Reading a minibinder interface on a BrnT family toxin

The starting design is an 88-residue minibinder that lays its first two helices against a bacterial BrnT family toxin.

Target sequence: MKPTAVVRSGVVTTRRAGDFEWDEAKARVNLIKHGVTFEEALTAFADPLAIDAPDRYLPGRYVLIGNSARGRVLFVVYEERLNSIRLISARKSSPIQRRKYEEGLDAS

Starting binder sequence: NRDERRMRRNMERLERRSGGPDAPSARSVEFVRRVVRSARNGLLPGAAEFFYWLAENYPKIVRAAMAEMSPEEREAARELLEELRARR

Backbone model:
């Protein structure tokens, strides 16, 4: 028998901010990859002109295109939970996504 | 118009997720504050009329939002509602 078994544990540490939640490790990766904190991303959910639609390909996921408190239009992927919104990813909107936002087009 | 329909739909979604029109949340309060700001700076046509609609349909949320405004913002919001009411 081997003297040591290597055990990998996937620890998900959920952070909460009001009615929002997220995986802290994913938030750190998202910041490195996209330059957007989840603290900024949640502010886009208060945008009166946000586009909010189901993800075309992933059941149970949603897309929000909205203006953050820092004044930039973000593309945010999220899931609904019983008592919260779980942020999955956030990035600056693409030119196409920004045009949809500015023209008021449905994101679906 | 299209922007007013978007704002109304977004408020209705937000209200459904937060327990109804009489249940202010941090998100609904900030939503209202952004509508007022847009009305004051003139960047969004129809924002003033939409704020009046919010005051009629979501009075508790509007009151909560106004309580979090600075004195200058709050007075400007009151004047806006008074002006719109006078035009009806």
């Amino acid at each position: 028998m081997k003297p040591t078994a290597v055990v990998r544990s996937g620890v998900v540490t959920t952070r909460r901010a009001g009615d929002f939640e997220w995986d802290e490790a994913k938030a750190r990766v998202n910041l490195i990859k996209h330059g957007v904190t989840f603290e900024e991303a949640l502010t886009a959910f208060a945008d009166p002109l946000a586009i909010d639609a189901p993800d075309r390909y992933l059941p149970g996921r949603y897309v929000l295109i909205g203006n953050s408190a820092r004044g930039r239009v973000l593309f945010v992927v999220y899931e609904e939970r019983l008592n919260s919104i779980r942020l999955i990813s956030a990035r600056k909107s693409s030119p196409i996504q920004r045009r949809k936002y500015e023209e008021g087009l449905d994101a679906s | 118009n299209r922007d007013e329909r978007r704002m109304r739909r977004n408020m209705e979604r937000l209200e459904r997720r937060s327990g109804g029109p009489d249940a202010p949340s941090a998100r609904s309060v900030e939503f209202v504050r952004r509508v007022v700001r847009s009305a004051r700076n003139g960047l969004l046509p129809g924002a003033a009329e939409f704020f009046y609609w919010l005051a009629e349909n979501y009075p508790k949320i509007v009151r909560a939002a106004m309580a979090e405004m600075s004195p200058e913002e709050r007075e400007a919001a009151r004047e806006l509602l008074e002006e719109l009411r006078a035009r009806r």

Helix 1 of the binder runs along the target loop containing Pro48, Leu49 and Ala50 and reaches the acidic strand residues Asp52 and Glu80. Helix 2 meets the same loop and the neighbouring target residues Phe45 and Ala46. All structures and binding outcomes here are computed, and none has been measured. Each round makes a mutation in the reference, meaning the best design so far, and is judged against it.

Round 1 makes Arg6Ser in helix 1, and predicted affinity is far lower. The arginine hydrogen-bonds to the target backbone at Leu49 and Tyr101 and rests against Leu49 and Gly104. With serine, the binder cannot be placed reliably, plausibly because so short a side chain cannot span these separate stretches of the target.

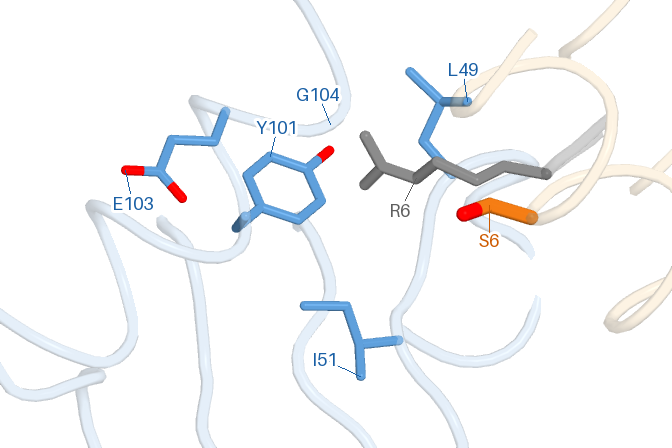
Arg6Ser, with the old side chain in gray, the new one in orange, and target residues including Leu49, Tyr101 and Gly104 in blue. In every panel, a dashed line is a polar contact in that particular model; some don't hold up in repeat predictions, and the text doesn't count them.

In round 2, Phe31Leu in helix 2 ranks far worse. The phenylalanine lies against target Asp47 and Pro48, whereas the variant has no dependable placement. Leucine is also hydrophobic, so the ring's size or flat face probably matters, and aromatic rings often pair well with proline.

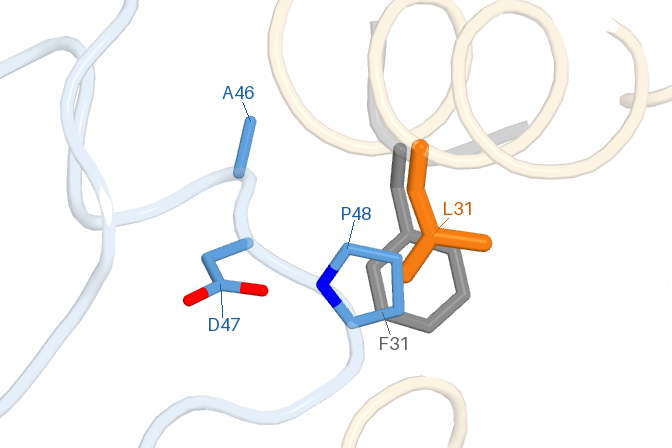
Phe31Leu, overlaid on the reference pose, beside target Ala46, Asp47 and Pro48.

Round 3 tries Arg2His at the start of helix 1, which comes out far behind in the prediction. The arginine hydrogen-bonds to the backbone of target Glu103. Histidine may be too short to do the same, although the modelled complex is too uncertain to show this.

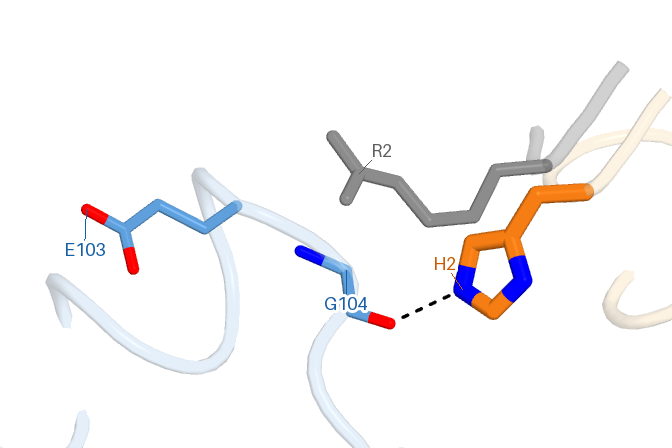
Arg2His with target Glu103 and Gly104.

Arg27Ser, in helix 2, ranks about level in round 4, and the reference stays. The arginine forms a salt bridge with target Asp19 and leans on Phe20 and Phe45, while serine only grazes Phe20 and Ala46. Those arginine contacts apparently bring little net benefit, perhaps because pairing charges means giving up favorable contact with water.

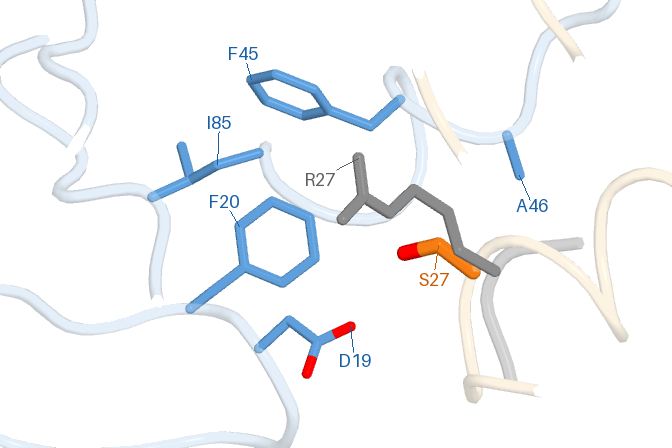
Arg27Ser among target Asp19, Phe20, Phe45 and Ala46.

Round 5 introduces Arg34Val in helix 2, and the modelled interaction gets much weaker. The arginine lies along target Ala46, Asp47 and Pro48 and hydrogen-bonds to the backbone of Thr43 and Asn67. Valine has neither that reach nor a side-chain donor, which may be why the binder's position becomes uncertain.

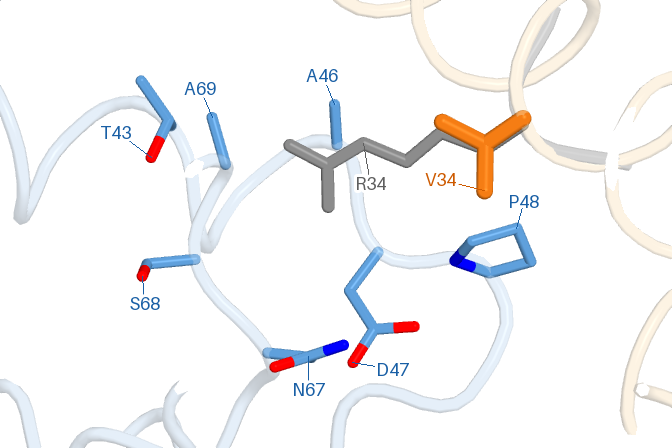
Arg34Val, overlaid on the reference pose, near target Thr43, Asp47, Pro48 and Asn67.

Round 6 brings Arg6Tyr, which is far inferior by the score. No trustworthy arrangement replaces the arginine's bonds to target Leu49 and Tyr101. Since both a small and a large hydroxyl-bearing residue fare poorly, the site seems to favor arginine's flexible stem and charged, hydrogen-donating tip.

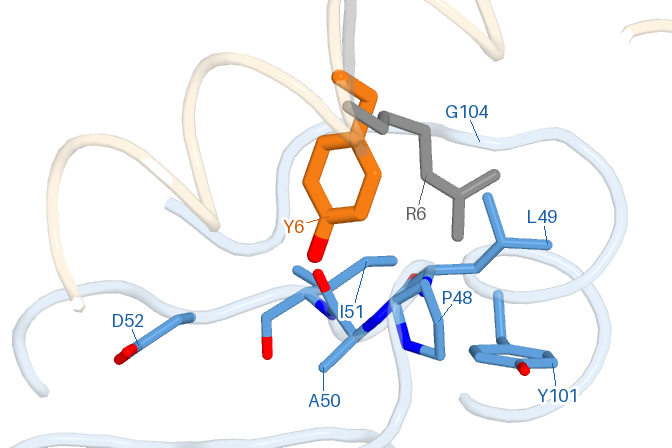
Arg6Tyr, overlaid on the reference pose, near target Leu49, Ile51 and Tyr101.

With Arg34Asp in round 7, predicted affinity is much lower, and the binder has no clear placement. Aspartate cannot donate the arginine's hydrogen bonds to target Thr43 and Asn67. Its negative charge near target Asp47 may be a further penalty.

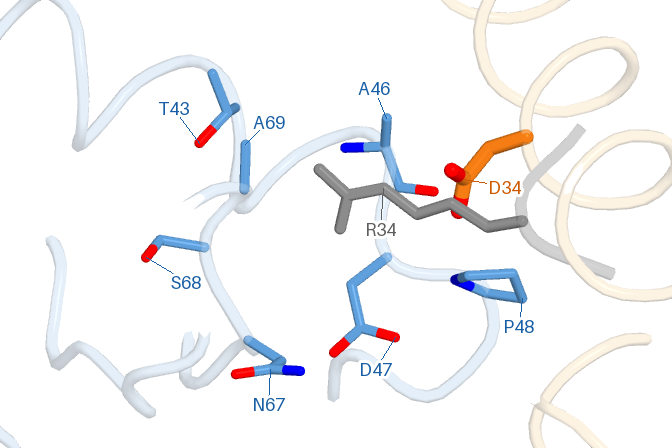
Arg34Asp with target Thr43, Asp47, Pro48 and Asn67.

In round 8, Asn10Val in helix 1 comes out far behind in the prediction. The asparagine touches target Pro48 and hydrogen-bonds to the backbone of Pro48 and Ala50, whereas the variant's docking is unresolved. Valine changes both polarity and shape, and either could spoil a close fit to this loop.

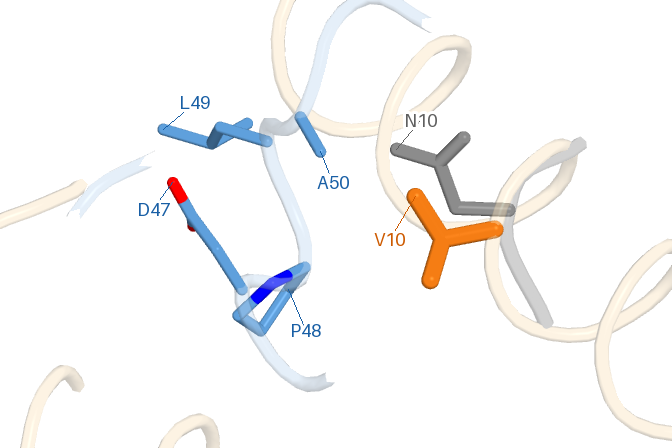
Asn10Val, overlaid on the reference pose, beside target Pro48, Leu49 and Ala50.

Round 9 tests Arg34Thr, which ranks far worse and yields no reliable complex. Threonine can donate a hydrogen bond but, like valine and aspartate, is short and lacks positive charge. Together, these variants suggest that reaching target Thr43 and Asn67 takes arginine's length and charged tip.

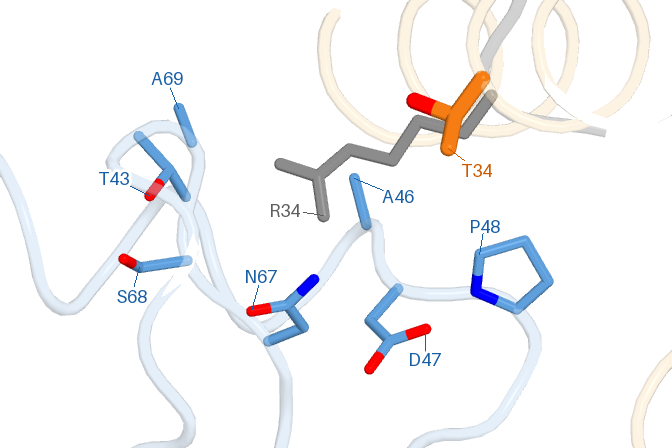
Arg34Thr, overlaid on the reference pose, near target Thr43, Ala46 and Asn67.

Round 10 makes Arg17Phe in helix 1, and predicted affinity is far higher. The arginine forms salt bridges with target Asp52 and Glu80, while phenylalanine settles against Glu80, Asn83, Ser84 and Ile85. Elsewhere, binder Arg9 gains a salt bridge to target Asp52, and binder Arg6 and Asn10 gain packing against target Ile51 and Ala50, respectively. Binder Arg13 stops packing against Asp52 but keeps its salt bridge, and binder Arg27 loses its bridge to target Asp19.

A likely reading is that the ring covers this patch better than a charged side chain does, while other arginines satisfy Asp52. Arg17Phe is carried forward in the new reference.

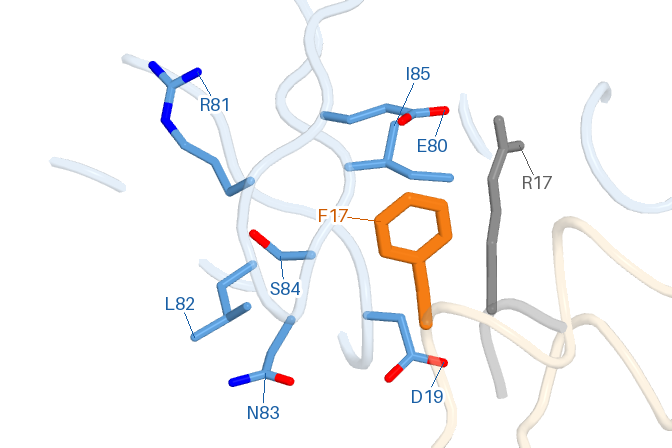
Arg17Phe with target Glu80, Asn83, Ser84 and Ile85.

Leu43Arg, in a binder loop, is far inferior by the score in round 11. The leucine has no consistent contact with the target, yet the variant cannot be docked with confidence. The contacts do not explain this, though an effect on the binder's own fold is possible.

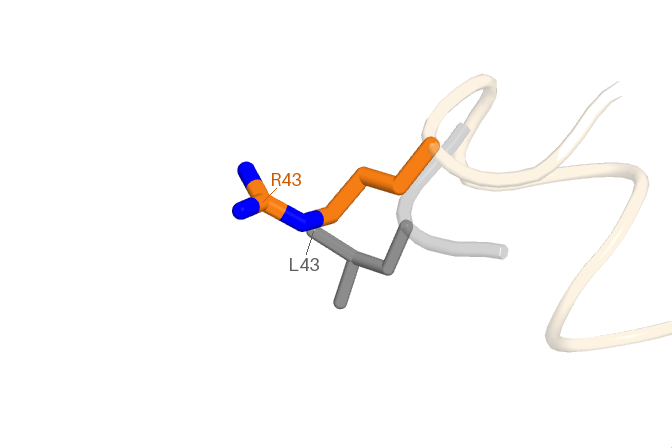
Leu43Arg, overlaid on the reference pose, with no target residue near enough to draw.

Round 12 introduces Arg13Thr in helix 1, and the modelled interaction gets much weaker. In the reference, the arginine lies against target Phe45 and Ile85 while pairing with Asp52. Threonine leaves the binding geometry in doubt, presumably because it supplies neither the long nonpolar stem nor the charge.

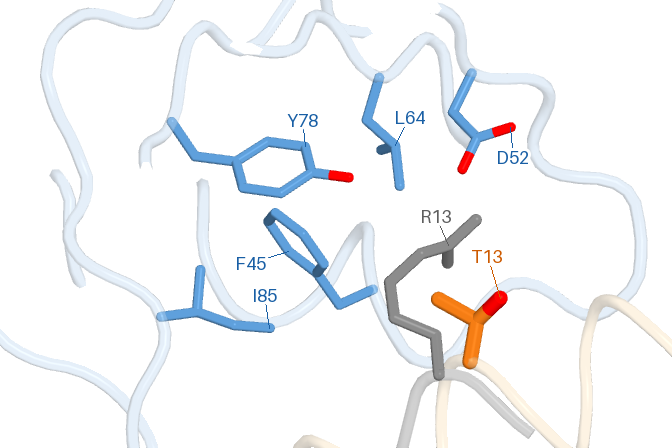
Arg13Thr, overlaid on the reference pose, near target Phe45, Asp52 and Ile85.

In round 13, Arg16His in helix 1 ranks worse. A salt bridge with target Glu80 gives way to a glancing contact with Leu82. Histidine is shorter and mostly neutral, which probably makes it a poorer partner for the glutamate.

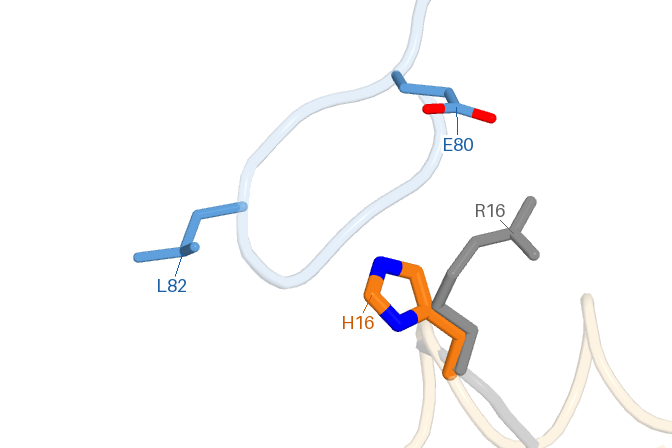
Arg16His with target Glu80 and Leu82.

Round 14 tries Ser38Leu in helix 2, which comes out ahead in the prediction. Serine makes no lasting target contact, and leucine just brushes target Pro48. Binder Arg6 gains packing against target Ala50 and loses it against Gly104, while binder Asp3 loses its contact with target Leu49. So light a touch hardly explains the gain, and leucine's greater preference for helices may contribute. Ser38Leu joins Arg17Phe in the reference.

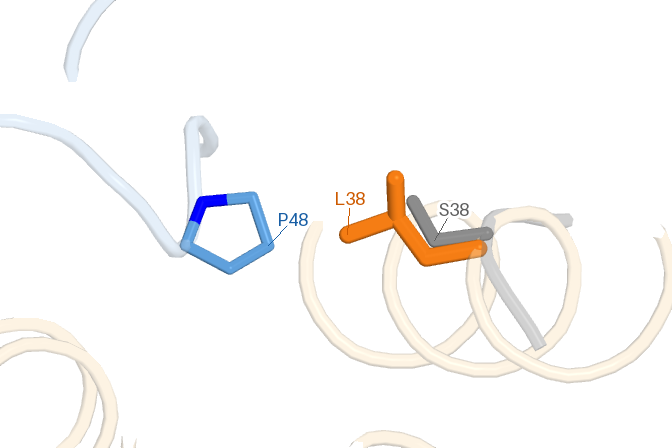
Ser38Leu beside target Pro48.

With Pro45Glu, in a binder loop, round 15 gives much lower predicted affinity. Neither residue touches the target consistently, but contacts shift elsewhere. Binder Phe17 and Arg27 gain contacts with target Asp19, while binder Arg6 and Asn10 lose their packing against target Ile51 and Ala50, and binder Arg9 loses its bridge to Asp52. Proline's rigidity may help set how the helices meet the target.

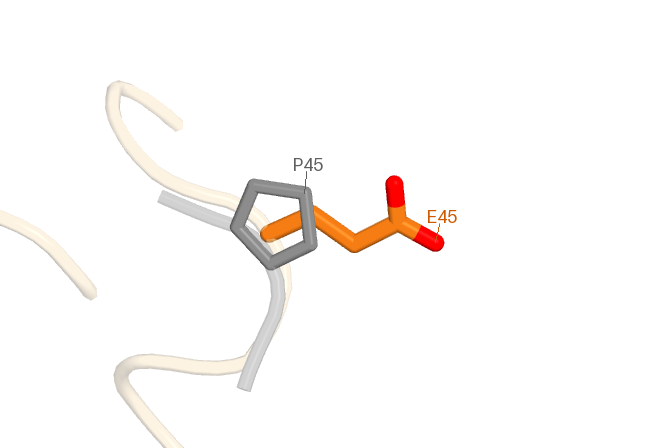
Pro45Glu, with no target residue near enough to draw.

Gly19Asp, in the binder loop after helix 1, is far inferior by the score in round 16. Glycine has no regular target partner, so contacts cannot say why the variant's placement is unreliable. The turn may need backbone angles that glycine adopts more easily.

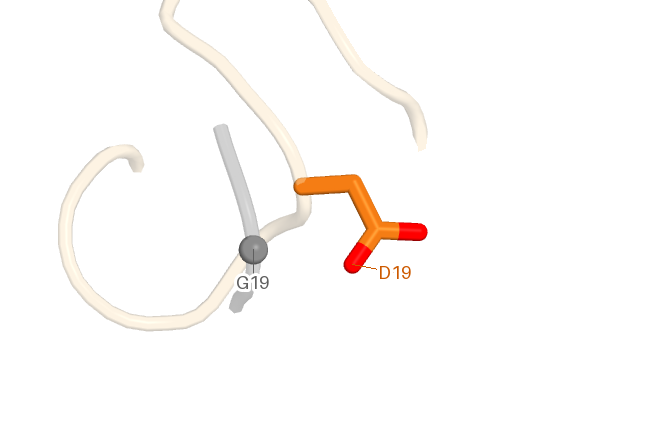
Gly19Asp, with no target residue within drawing range.

Round 17 makes Asn10Ser, which ranks far worse. Serine keeps the hydrogen bonds to the backbone of target Pro48 and Ala50, but its packing shifts from Ala50 to Pro48. Binder Arg6 also loses target Ala50, and binder Arg13 loses target Phe45 and Ile85. Taken with Asn10Val, this suggests that hydrogen bonding alone is insufficient and that asparagine's length and shape help seat the helix.

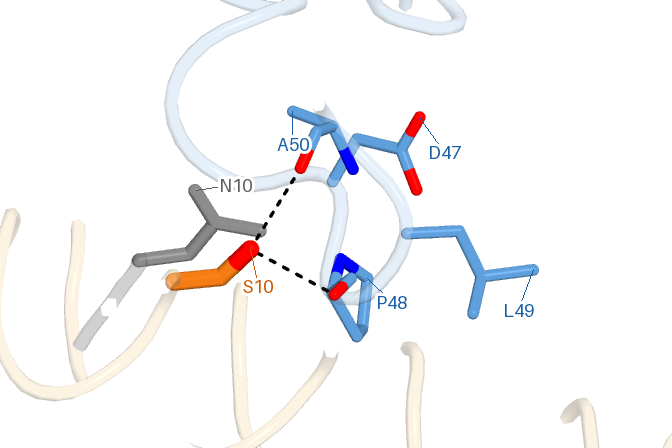
Asn10Ser beside target Pro48, Leu49 and Ala50.

The best design overall carries Arg17Phe and Ser38Leu. It ranks far better than the start, and its interface is predicted with confidence.

Final binder sequence: NRDERRMRRNMERLERFSGGPDAPSARSVEFVRRVVRLARNGLLPGAAEFFYWLAENYPKIVRAAMAEMSPEEREAARELLEELRARR

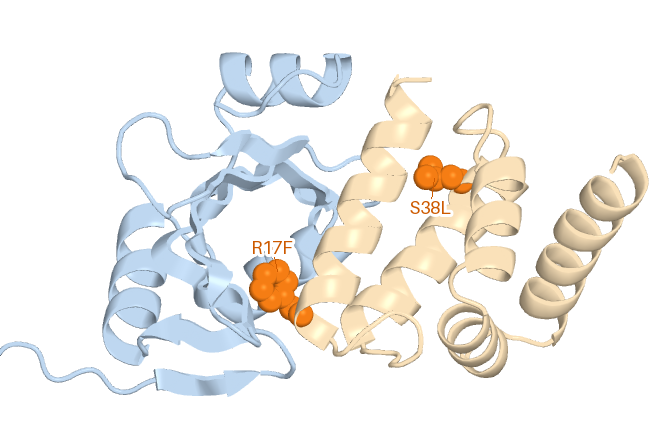
The final complex, with the target in pale blue, the binder in pale orange, and the side chains from Arg17Phe and Ser38Leu as orange spheres.

The predictions favor a binder that grips the target's Asp47 to Ala50 loop and its surroundings through backbone hydrogen bonds and close packing. That means long arginine donors at binder positions 2, 6 and 34, asparagine at 10 and an aromatic ring at 31, with leucine preferred to serine at 38. Toward the target's strands, they favor phenylalanine at binder position 17, with arginines at 13 and 16 to meet target Asp52 and Glu80. Binder position 27 tolerates serine. The changes to avoid, by these predictions, are shortening or replacing the key arginines, exchanging Asn10 for valine or serine, removing the ring at 31, and putting charged residues in place of binder Gly19, Leu43 or Pro45, even though these loop positions make no steady contact with the target.